Substitutions in an antibody Fv against a molybdopterin synthase subunit

The target is the molybdopterin synthase sulfur carrier subunit from Alphaproteobacteria.

Target sequence: MKIFYFSWVREKVGISNEDFSLPQHVTNIEQLAKFLQSKGGGYSDAFADLSVIKAAVNREHVKLDCAISENDEVAFFPPVTGG

Starting Fv, numbered sequentially along each chain: VH: QVQLVQSGAEVKKPGSSVKVSCKASGGTFSDYDYGWVRQAPGQGLEWVGSVYPRYGIPNYARKFQGRVTITADKSSNIAYMELTSLRFEDTAVYYCARAQYLFLKKGKWAMEYLMDVWGQGTTVTVSS VL: QSALTQPPSASGSPGQSVTISCTGTYNDVDIEEVFSWYQQHAGKVPKLMIFEDSKRPSGVPDRFSGSKSGNTASLTVSGLQAEDEADYYCSSEGDGYYGAVFGGGTKLTVL

All structures and binding effects described here are computed predictions, not laboratory measurements.

Round 1 makes VH D33Y, which is predicted to strengthen binding. The aspartate rests against target T81. Tyrosine keeps that contact and adds a hydrogen bond to the backbone of target P79, so its longer reach probably suits this loop, even though nearby VH residues let go of target G82. This design becomes the reference, the best so far and the basis for the next substitution.

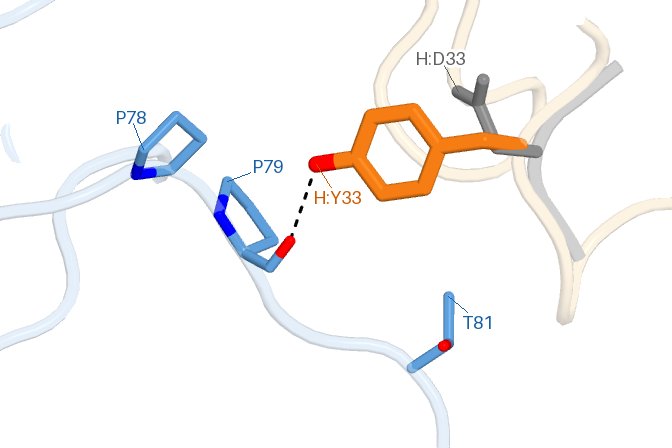
VH D33Y beside target P78, P79 and T81, with the old side chain gray, the new one orange and target residues blue. Only one of the repeated predictions is pictured each time, with dashes for its possible hydrogen bonds; the text goes by what most predictions agree on, which may be fewer bonds.

Round 2 combines VH Y101F and VH G107P, and the pair scores above the reference. Phenylalanine, like tyrosine, lies against target P78 and V80 and keeps the backbone hydrogen bonds with T81, suggesting that the hydroxyl is dispensable. Proline retains glycine's backbone bond to target R59 and may stiffen CDR-H3. Elsewhere, VL D95 gains a salt bridge with target R10, and VL G96 a backbone bond with target S7. Neither substitution can be credited alone, and both are carried forward.

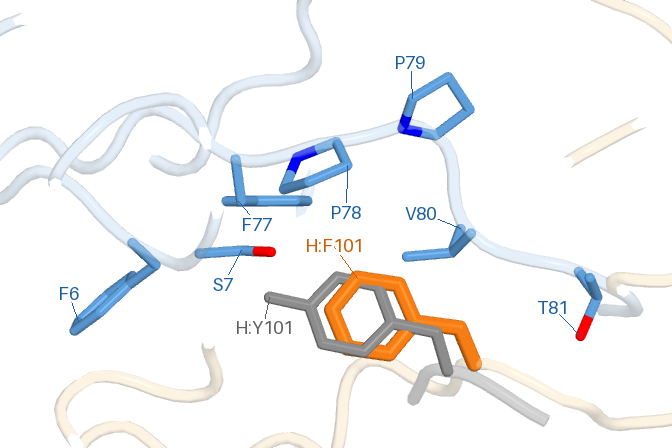
VH Y101F among target F6, S7 and F77 through T81.

Round 3 tries VH F101L with VH K105H, and predicted binding is greatly reduced. Leucine still touches target P78 but no longer reaches V80. Histidine trades the lysine's salt bridge with target E60 for packing and a hydrogen bond at target R59. Either loss could matter, and the reference stays.

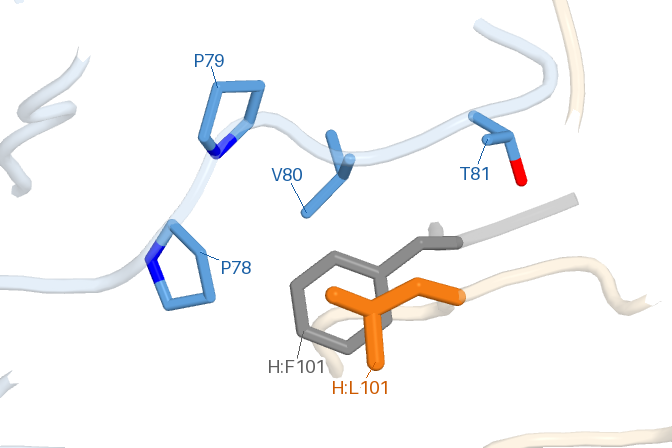
VH F101L next to target P78, P79, V80 and T81.

In round 4, VH Y32K and VH Y52R together rank far worse. VH position 32 only grazes target T81 with either side chain. At VH 52, a ring lying against target P79 and T81 gives way to an arginine that bonds to the backbone of P79 and V80. Those bonds may not repay the cost of bringing a charge against an uncharged loop. Both substitutions are dropped.

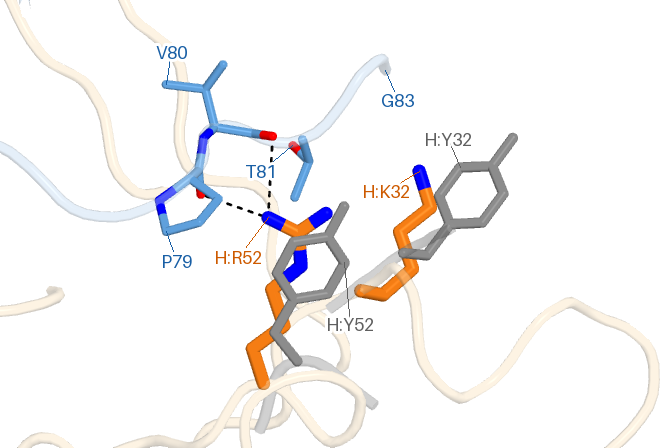
VH Y52R and VH Y32K with target P79, V80, T81 and G83.

Round 5 introduces VH N59L and VH F103K, giving what is expected to be a much weaker binder. Leucine settles against target W8, which asparagine only brushed. VH F103, however, covered target A56, R59, E60, H61 and F77, whereas lysine keeps just F77 and bonds to the R59 backbone. The salt bridge from VH K105 also goes. Lost packing and a positive charge near target R59 are plausible causes, and the pair is discarded.

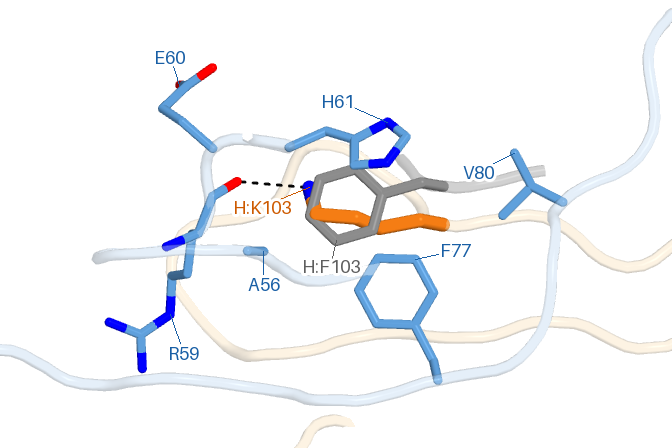
VH F103K facing target A56, R59, E60, H61, F77 and V80.

Round 6 pairs VH K105Y with VL Y97Q and scores far below the reference. The new tyrosine leans on target R59 but cannot replace the salt bridge with E60. Glutamine gives up the old VL ring's contact with target F6, along with a backbone hydrogen bond to target S7. With both chains losing contacts, the blame cannot be divided, and neither change is kept.

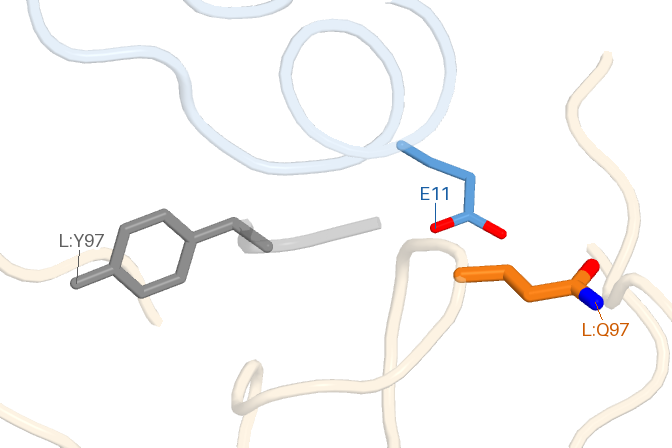
VL Y97Q near target E11, with the old binder overlaid on the new pose.

Round 7 tests VH Y52R alongside VL G96A, a combination predicted to weaken binding sharply. Arginine again exchanges ring packing for bonds to the target backbone. Alanine loses glycine's backbone bond with target S7, perhaps because the loop needs a shape that glycine adopts more easily. The Fv shifts on the target, and salt bridges to target R10 and E11 disappear. The reference is retained.

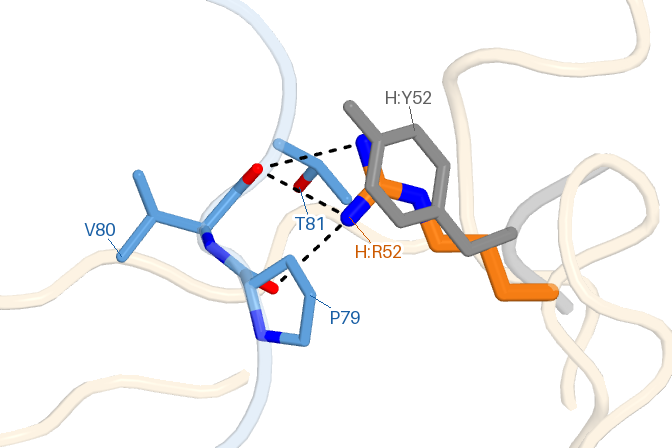
VH Y52R beside target P79, V80 and T81.

Round 8 makes VH F101L alone, and it ranks far worse. The backbone bonds with target T81 survive, but contact with target V80 is lost, and VH F103 slips off target E60 and H61. An aromatic ring seems necessary to span P78 and V80, and it may also position the rest of CDR-H3. This substitution could by itself account for round 3. Phenylalanine stays.

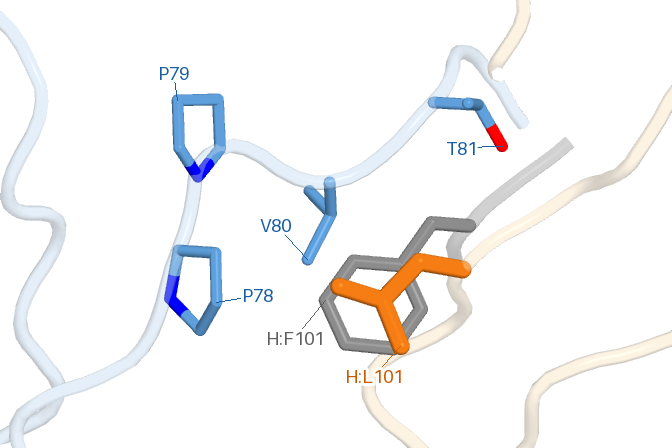
VH F101L against the target stretch from P78 to T81.

With VH Y52H and VH F103L in round 9, predicted binding is essentially unchanged. Histidine leaves target P79 and T81 without finding a stable partner, and leucine keeps only target H61 from the phenylalanine's broad patch. New contacts may compensate, since VH F101 reaches target F77 and VH W109 regains target N58 and E73. Reduced packing at VH 103 is therefore not always costly. The pair is not adopted.

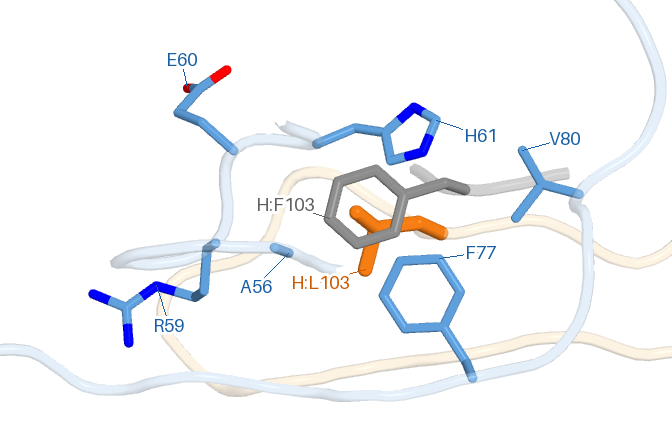
VH F103L with target A56, R59, E60, H61, F77 and V80.

Round 10 tries VH D31A, which scores about level with the reference. Both side chains merely skim target T81, and no other contact changes, so this peripheral charge appears to contribute little. The reference keeps its aspartate.

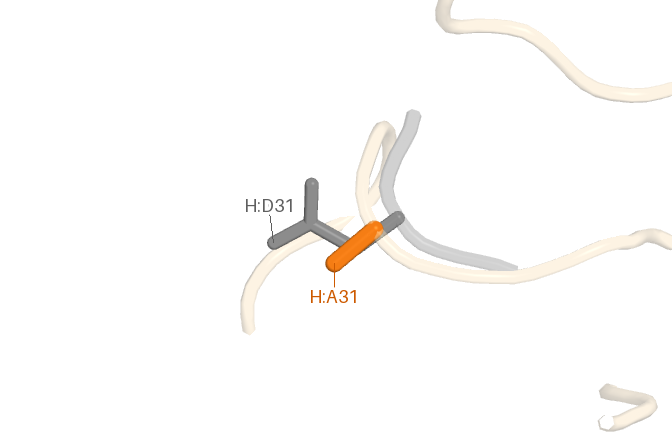
VH D31A, with no target residue near enough to draw.

Round 11 brings in VH Y33P and VH Q100R, and the design ranks worse. Proline loses the tyrosine's hydrogen bond and packing at target P79 and hardly reaches T81. Arginine makes closer contact with target T81 than glutamine did, but apparently too little to compensate. The result agrees with round 1 on the value of tyrosine here, and both changes are set aside.

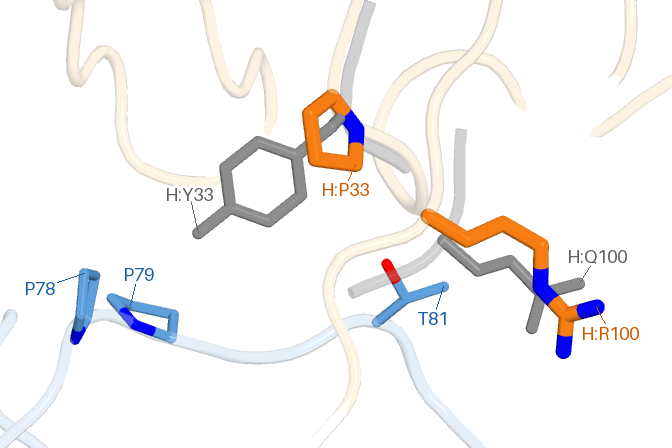
VH Y33P and VH Q100R near target P78, P79 and T81.

In round 12, the substitutions are VH K105A and VL Y26R, and predicted binding is reduced. Alanine removes the salt bridge with target E60, while arginine puts a positive charge near target R10, which the tyrosine scarcely touched. Lost attraction and added repulsion may both contribute. The reference stands.

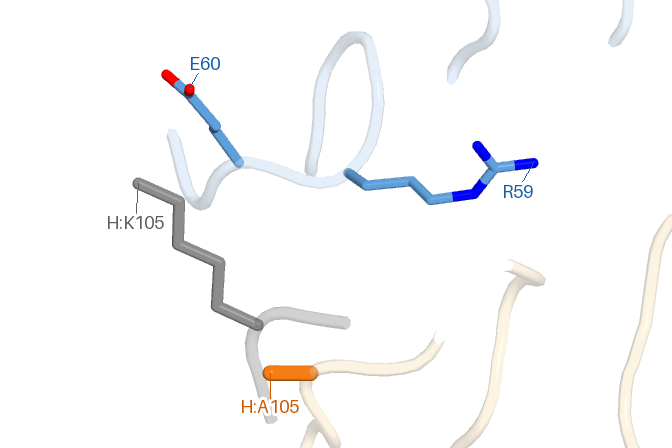
VH K105A opposite target R59 and E60.

Round 13 joins VH Y52H to VL Y97F, and the result is expected to be a stronger binder. Histidine again gives up the packing on target P79 and T81. Phenylalanine stays against target F6 but lacks the earlier backbone bond to S7, and VH R62 loses its salt bridge with target E11. These contacts do not explain the gain, and neither substitution is tested alone. Both enter the reference.

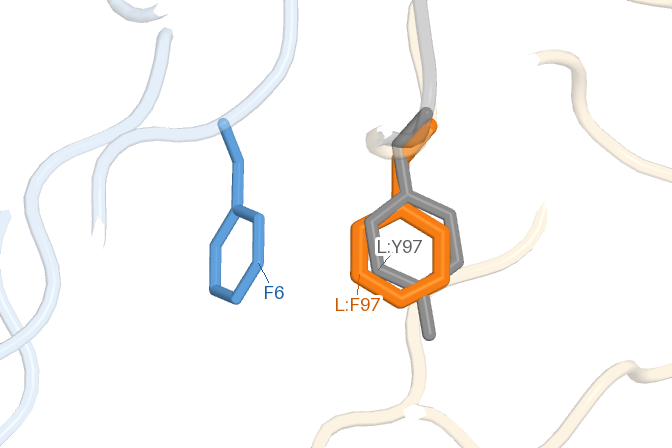
VL Y97F beside target F6.

Round 14 makes VH Y32H and VL G96E, which score below the new reference. Histidine remains at the fringe of target T81, as tyrosine was. Glutamate loses the backbone bond with target S7 and makes no lasting contact, while neighboring VL F97 comes off target F6. As in round 7, replacing this glycine may distort CDR-L3. Neither change is carried forward.

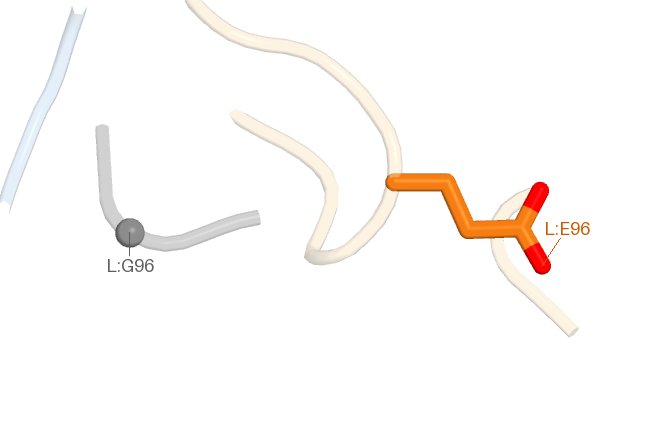
VL G96E, with the old binder overlaid on the new pose and no target residue close enough to show.

Round 15 combines VH Y33L and VH F103P and is predicted to weaken binding greatly. Leucine touches target T81 but has no hydroxyl to bond with the P79 backbone. Proline abandons the patch around target H61 and F77 and touches only V80, while VH F101 loses target P78. Either substitution could be responsible, and both are rejected.

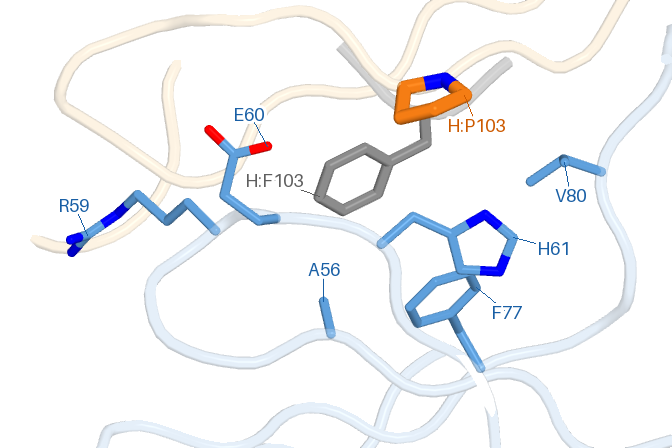
VH F103P among target A56, R59, E60, H61, F77 and V80.

The best design overall is the reference from round 13, which carries VH D33Y, Y52H, Y101F and G107P together with VL Y97F. It ranks far better than the starting Fv, and its interface is modelled with confidence.

Final Fv: VH: QVQLVQSGAEVKKPGSSVKVSCKASGGTFSDYYYGWVRQAPGQGLEWVGSVHPRYGIPNYARKFQGRVTITADKSSNIAYMELTSLRFEDTAVYYCARAQFLFLKKPKWAMEYLMDVWGQGTTVTVSS VL: QSALTQPPSASGSPGQSVTISCTGTYNDVDIEEVFSWYQQHAGKVPKLMIFEDSKRPSGVPDRFSGSKSGNTASLTVSGLQAEDEADYYCSSEGDGFYGAVFGGGTKLTVL

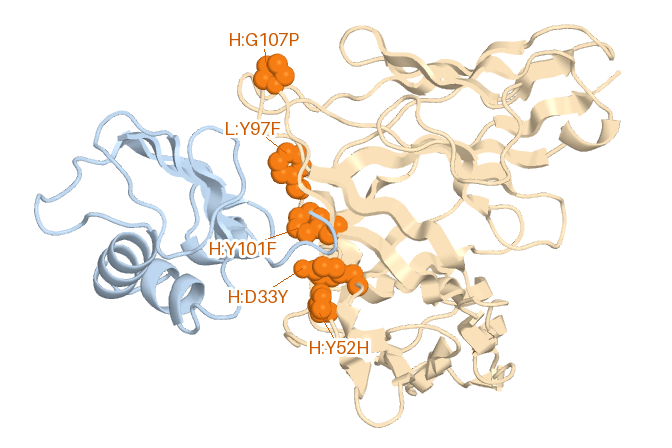
The whole final complex, with the target pale blue, the binder pale orange and side chains that differ from the start as orange spheres.

The predictions favor aromatic side chains along the target loop from P78 to T81. Single substitutions give the clearest evidence: tyrosine at VH 33 reaches the target P79 backbone, and phenylalanine at VH 101 spans target P78 and V80 where leucine falls short. Paired substitutions suggest, less firmly, keeping lysine at VH 105 opposite target E60, glycine at VL 96 beside target S7, and an aromatic ring at VL 97 against target F6. VH 103 appears to suit a sizeable hydrophobic residue, either phenylalanine or, alongside VH H52, leucine. VH W109 on target F4 and F6, and VL Y98 on target S7 and W8, also carry the modelled interface, though neither is varied.

The predictions disfavor designs with arginine at VH 52, where histidine is accommodated, as well as those with lysine or proline at VH 103 or a positive charge beside target R10, although each of these appears only with a second substitution. New hydrogen bonds are no guarantee of better predicted binding, particularly when a charged side chain displaces a packed ring to make them.